Shaping a minibinder for methylthioribulose-1-phosphate dehydratase

The surface this binder covers is a patchwork of helices and loops, with aromatic, aliphatic and charged side chains. It belongs to methylthioribulose-1-phosphate dehydratase from the Terrabacteria group, and the binder is a helical protein of 70 residues.

Target sequence: MRLMYAEIREQMCEIARDMWERRLTNAAGGNFAVRVGEDRILVTPSLMSERKHCRLHPEDMLLIDSRENILEGAGKLSRETDMHILLLSGFRNIGATIHAHPFYCMPFVAFAQPIPNVTEATMGRGYVECIPWTKAYTRELAENVYKYFDERRELAERKPLGMILPKHGVVVSGPDLFGAYSMLERIEADAFCNLSKAFVVPPED

Starting binder: MNVDLESMNAREIGQLGILLMIIMKRYSQSEDPAEQQIFDDSMALFAEAVPAFKAARRREAEETGDPRYQ

Predicted starting complex, target first:
Amino acid sequence: MRLMYAEIREQMCEIARDMWERRLTNAAGGNFAVRVGEDRILVTPSLMSERKHCRLHPEDMLLIDSRENILEGAGKLSRETDMHILLLSGFRNIGATIHAHPFYCMPFVAFAQPIPNVTEATMGRGYVECIPWTKAYTRELAENVYKYFDERRELAERKPLGMILPKHGVVVSGPDLFGAYSMLERIEADAFCNLSKAFVVPPED
Amino acid sequence: MNVDLESMNAREIGQLGILLMIIMKRYSQSEDPAEQQIFDDSMALFAEAVPAFKAARRREAEETGDPRYQ
């Protein structure tokens, strides 16, 4: 097998499987993309979570350019590919983006509530806020996601960010694949801590 | 699972609730019937634990006069 970017493809497979196993996404959605060269993006295929339960092989990834030309791969692009392209093409220091449905984040997604940063791992790294509800799988959604990051451009170019797509899921960015995945893990931990407040008597400040 | 929440204090119910959230996440996408049963049982107990925690906090606030339990 002679696939371009074989090592990165294997890392994407590892991350996808880990996402499923740790409930960082569910069958309703999930996809991610990595910048791999000048105007070159690897993206997970359509129906990664719904049909494959994130059990991907290196050949399942699609190599594309910013105009959505498929340069390598036989699968179909996710309907959310525009979102990834806009972020990866529009920000110099965003090297990967992940859209996911993390188990503890989903209550905040469903009720359009921001996830407070409540641990040192996320404090000072960025905000996990909602955009206005926007219909999934539309160009308008991709543009509103881009606008969220662009309004925070100085921060987005320095640090991973996360955001909530009300009633749909979350989006995170990072300088590379593991940086974006680390941000996904961190906002999930924050979500767990925030939900746990229902069962904890907090100390006085 | 048959847990007597009425006999537990707020701290105990709170620890149970947090544990149930962890269990619910772990088993939420399982295809194994036994693990699906663990998920269902955990969800059912969690639904009981929320109001039980609030009731236990209220009782303890009344007994101690501690405003943190309100």

Every structure and binding change described here is a computational prediction, not a laboratory observation. Each candidate is built on and compared with the best design so far, called the reference.

Q: Is K25E+R68L a predicted gain or loss for binding?

A: A large loss, with no reliable bound structure. In the reference, binder Lys25 rests against target Arg23, Phe103 and Tyr104 and forms a salt bridge with Glu188, while binder Arg68 touches target Glu204. Putting an acid beside Glu188 is a likely problem, though losing the arginine may also matter.

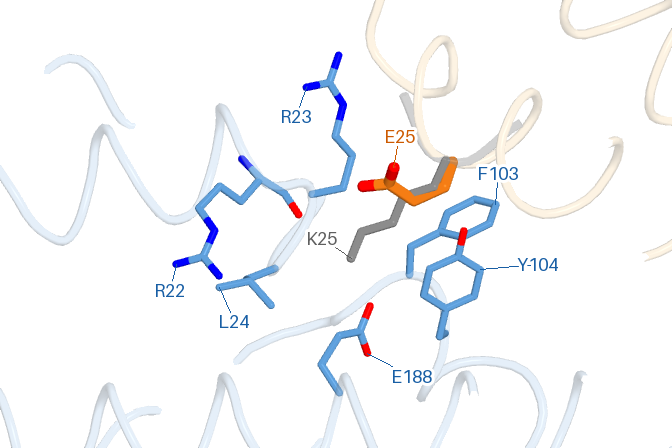
K25E, with the old side chain gray, the new one orange, and target residues including Arg23, Tyr104 and Glu188 blue. The close-ups each come from a single predicted structure, whose polar contacts are dashed; the text follows the consensus of the predictions, so the two can differ.

Q: Is modelled binding preserved with I13E+I18Y+E31R+V50S?

A: No, it falls sharply, and the binder cannot be placed with confidence. Binder Ile18 and Val50 normally press against target Phe199, which binder Ile13 grazes. More polar or bulkier replacements probably suit this greasy patch poorly, but no single substitution can be blamed.

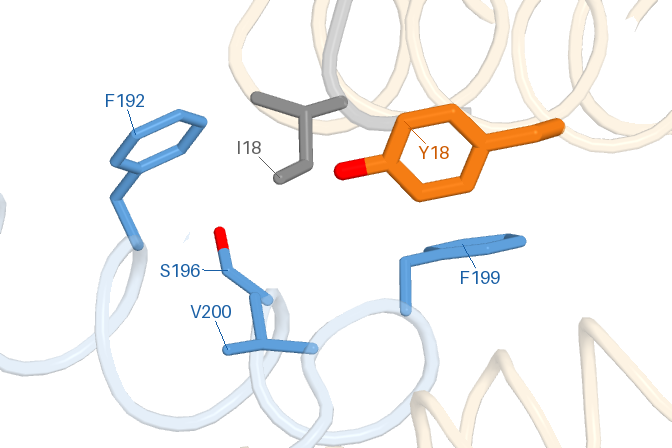
I18Y, overlaid on the reference pose, with target Phe192, Ser196 and Phe199.

Q: What is the expected affinity change for E6D+F53N?

A: None to speak of, so the reference stays. Binder position 6 has no lasting contact either way. At binder position 53, asparagine gives up target Ala198 but still reaches Phe199, suggesting that the ring is dispensable here.

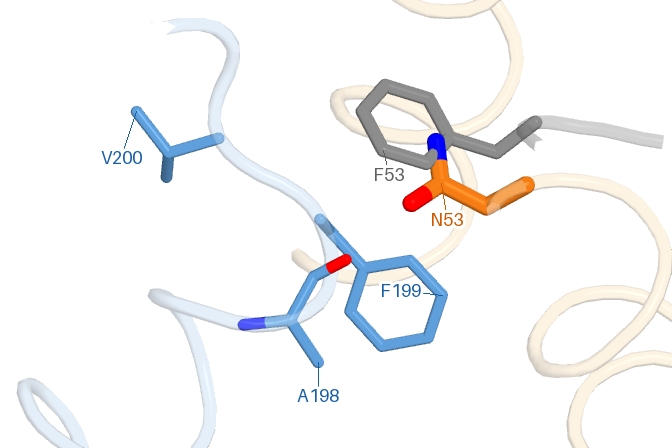
F53N beside target Ala198, Phe199 and Val200.

Q: Does I22P+Q29N+E60L+Y69F reduce predicted affinity?

A: No, it seems to increase, and this candidate becomes the reference. The binder's shorter Asn29 loses target Asn26 but keeps Trp20, Arg23 and a hydrogen bond to the Thr25 backbone. Binder Phe69 extends its contacts from target Val201 to Pro202 and Glu204. Binder Leu60 brushes the same loop, and binder Arg11 gains hydrogen bonds to its backbone. These additions may outweigh the lighter touch of binder Pro22 on target Phe192, though the four effects cannot be separated.

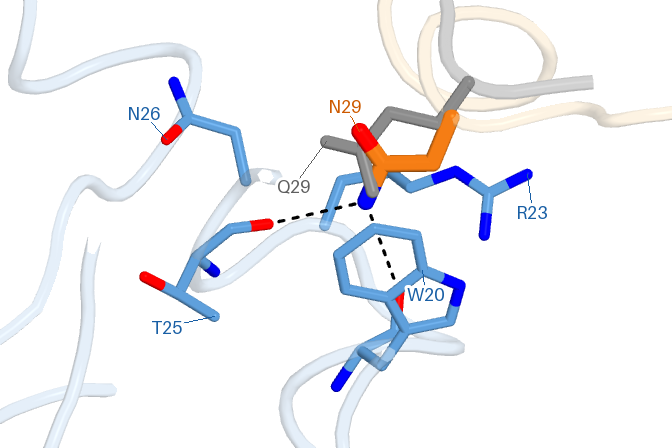
Q29N with target Trp20, Arg23, Thr25 and Asn26.

Q: Is F39V bad news for predicted binding?

A: It is neither good nor bad, and it is not kept. Phe39, on the binder's second helix, leans on target Phe103, which valine no longer reaches. Binder Val50 and Phe53 pick up contacts with target Phe199 and Ala198, perhaps offsetting this and other losses.

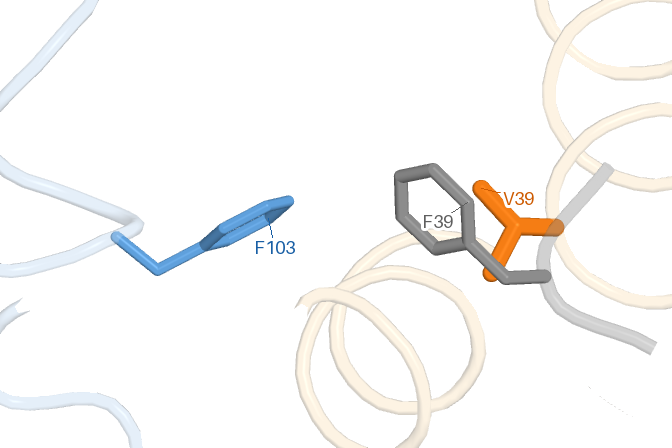
F39V with target Phe103.

Q: Would A10Y+K25E+Y27Q+R57F be a computed gain or loss?

A: A large loss, leaving no trustworthy complex. Binder Ala10, Tyr27 and Arg57 only skim the target in the reference, whereas Lys25 pairs with target Glu188. Both candidates carrying K25E fare very badly, which points to the charge reversal without isolating it.

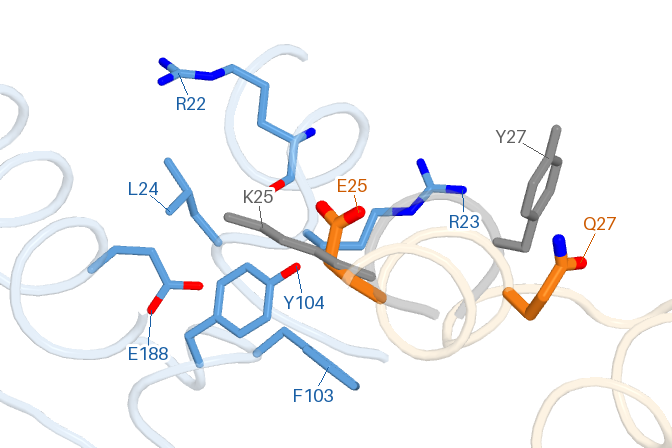
K25E+Y27Q with target Arg23, Phe103, Tyr104 and Glu188.

Q: Does predicted binding survive M24R+R26K+F39M+F53L?

A: No, it is greatly reduced, and no convincing bound arrangement emerges. In the reference, binder Met24 and Phe39 both meet target Phe103. Since binder positions 39 and 53 have tolerated other changes, suspicion falls on placing a charged arginine beside that ring, although the other substitutions are not cleared.

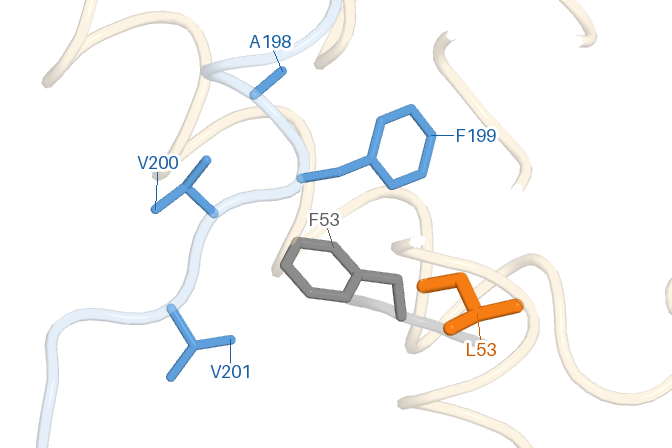
F53L, overlaid on the reference pose, with target Ala198, Phe199 and Val201.

Q: How is affinity expected to change with M43Q?

A: It increases, giving a new reference. Neither methionine nor glutamine at this position on the binder's second helix holds a steady contact with the target. Among small shifts elsewhere, binder Pro22 settles against target Phe192, but the contacts do not clearly explain the gain.

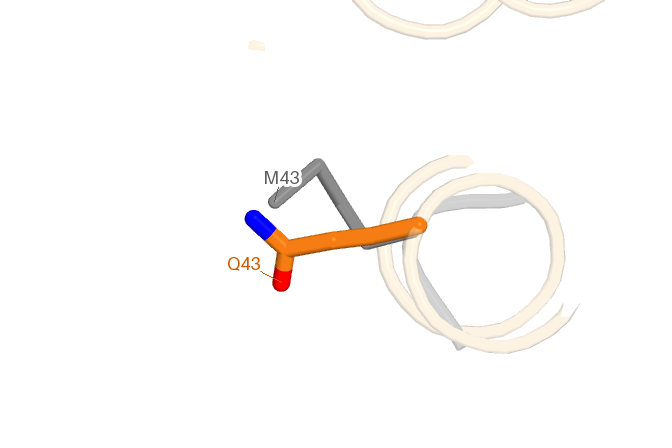
M43Q, with no target residue near enough to draw.

Q: Does A10F+R26E+N29Q+F46L lower modelled affinity?

A: Yes, it seems to decrease. The chemistry looks attractive: binder Glu26 removes a positive charge near target Arg23, binder Gln29 adds a hydrogen bond to that arginine, and binder Phe10 reaches target Val201 and Pro202. However, binder Glu31 lets go of target His53, and binder Arg11 loses its hydrogen bond to the Val201 backbone. Those losses, or the binder's smaller Leu46 against target Phe199, may tip the balance.

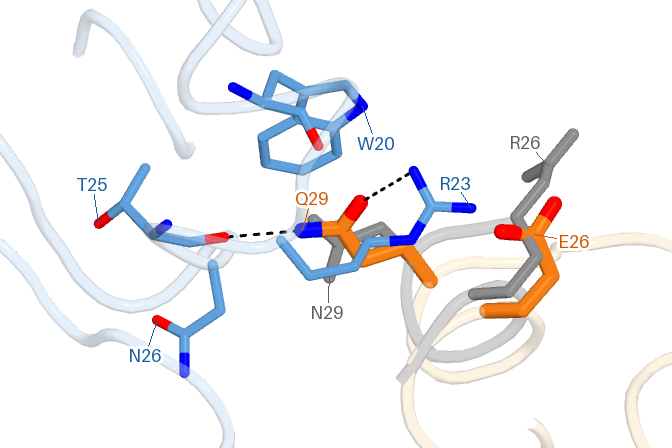
R26E+N29Q with target Trp20, Arg23, Thr25 and Asn26.

Q: Is G17A+F69Y bad news for computed binding?

A: No, it is good news, and both substitutions join the reference. Binder Ala17 sets a methyl group against target Phe199, which glycine hardly reaches, and alanine generally favors a helix too. Restored binder Tyr69 keeps target Val201 and Pro202 and hydrogen bonds to the backbone of Pro202 and Pro203, whose carbonyls are natural partners for a hydroxyl. Either substitution or both may be responsible.

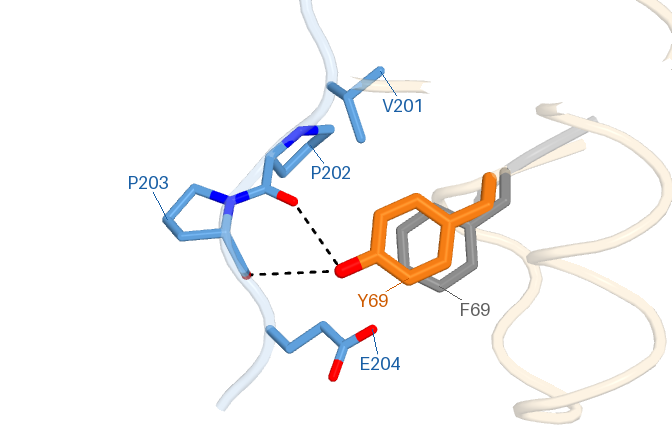
F69Y with target Val201, Pro202, Pro203 and Glu204.

Q: Is M21L+Y69D a predicted gain or loss?

A: A loss. Binder Met21 spans target Phe192, Leu195 and Ser196, while the shorter, branched leucine retains only Phe192. Binder Asp69 has none of tyrosine's steady contacts, and its charge may be unwelcome on a target loop carrying Glu204 and Asp205.

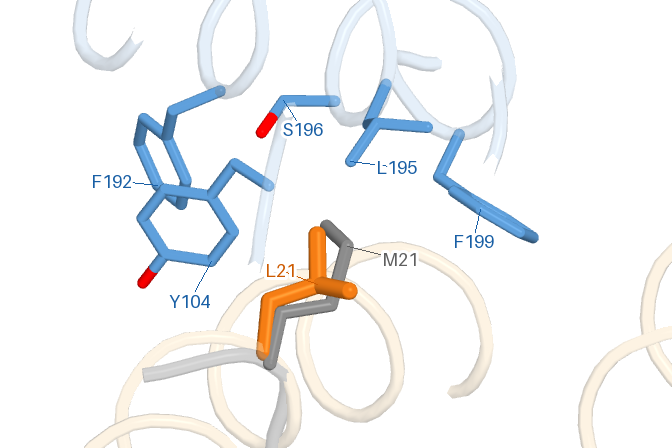
M21L with target Tyr104, Phe192, Leu195 and Ser196.

Q: Is modelled binding preserved with I18L+Y27D+S30Y+F53Y?

A: No, it drops steeply, and the binder's placement becomes uncertain. In the reference, binder Ile18 and Phe53 both touch target Phe199, while binder Tyr27 and Ser30 lie at the edge of target Arg23. Either region could be disturbed, and without a dependable structure the cause stays open.

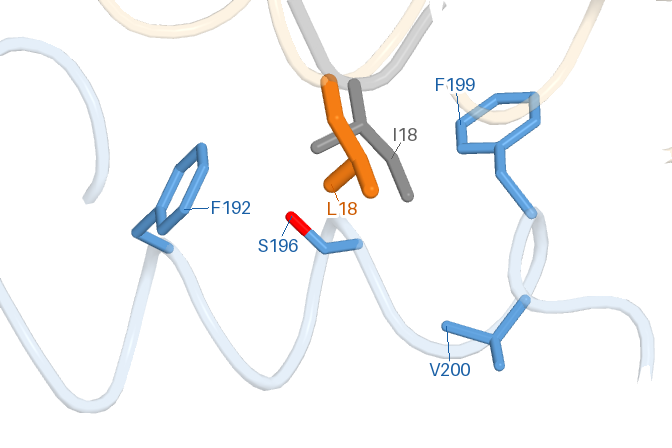
I18L, overlaid on the reference pose, with target Phe192, Ser196 and Phe199.

Q: What affinity change is expected from R11M?

A: Essentially none, and the reference stands. Binder Arg11 by now only grazes target Val201. Methionine lies against target Pro203 instead, a nonpolar contact that apparently adds little.

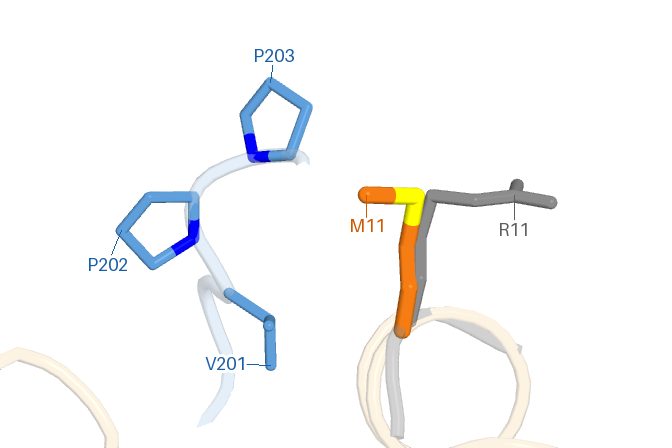
R11M with target Val201, Pro202 and Pro203.

Q: Does R11L+M21A+T64R+Y69D reduce predicted affinity?

A: Yes, it seems to fall a long way. Binder Ala21 keeps only target Phe192, and binder Asp69 again comes away from the target. New contacts from binder Leu11 and Arg64 to the target's end loop do not rescue the design. The fall exceeds that of M21L+Y69D, consistent with alanine filling less space than leucine, though the extra substitutions blur the comparison.

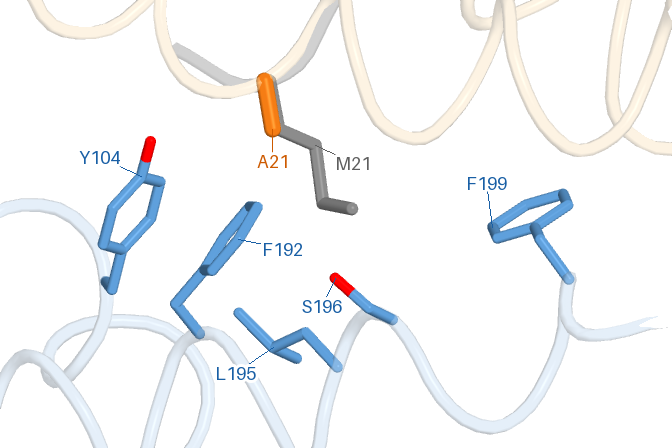
M21A with target Tyr104, Phe192, Leu195 and Ser196.

Q: Is R11I+I18L+N29Y+S30E bad news for predicted binding?

A: Yes, very bad news. Binder Glu30 gains a salt bridge with target Arg23, but binder Tyr29 loses both its contact with that arginine and the hydrogen bond to the target's Thr25 backbone. The backbone of binder Lys25 also releases Arg23, so tyrosine may be too bulky for this corner. Binder Leu18 keeps the same partners, yet its presence in two steep declines leaves it under suspicion.

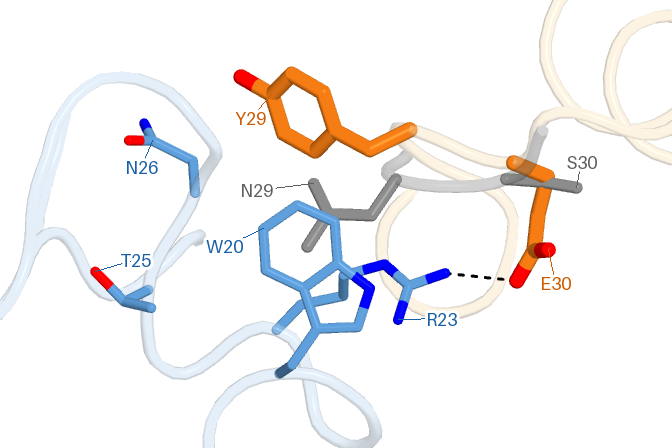
N29Y+S30E with target Trp20, Arg23, Thr25 and Asn26.

The best design overall is the reference reached with G17A+F69Y. It differs from the start by G17A+I22P+Q29N+M43Q+E60L, since position 69 is back to tyrosine. It is predicted to bind far better than the starting design, with a confidently modelled interface.

Final binder: MNVDLESMNAREIGQLAILLMPIMKRYSNSEDPAEQQIFDDSQALFAEAVPAFKAARRRLAEETGDPRYQ

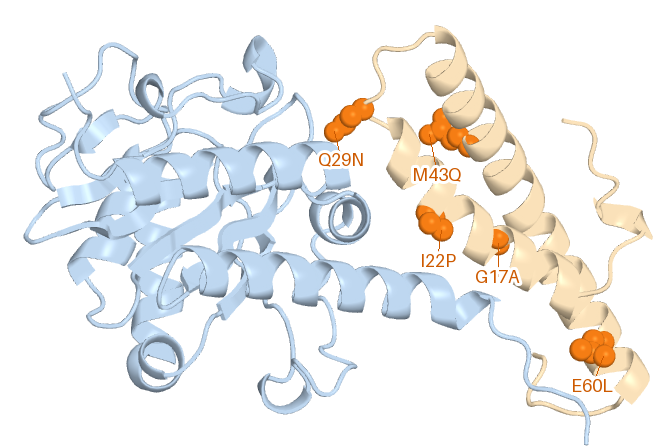
The final complex, with the target pale blue, the binder pale orange and side chains that differ from the start as orange spheres.

So what does this target want? The predictions favor nonpolar cover for the target helix bearing Phe192 and Phe199, supplied by binder Ala17, Ile18, a long Met21, Pro22, Phe46 and Val50. They also favor a positive binder Lys25 opposite target Glu188, and a nonpolar binder Met24 against target Phe103. In the binder's loops, they prefer an amide at position 29 for the target's Thr25 backbone, and an aromatic ring at position 69, where tyrosine can add hydrogen bonds.

Binder positions 11, 39 and 53 tolerate at least some change. The predictions argue against acids at binder positions 25 and 69, shorter side chains at 21, a bulky ring at 29 and the replacements tried at 18, although each of these warnings rests on substitutions made in combination.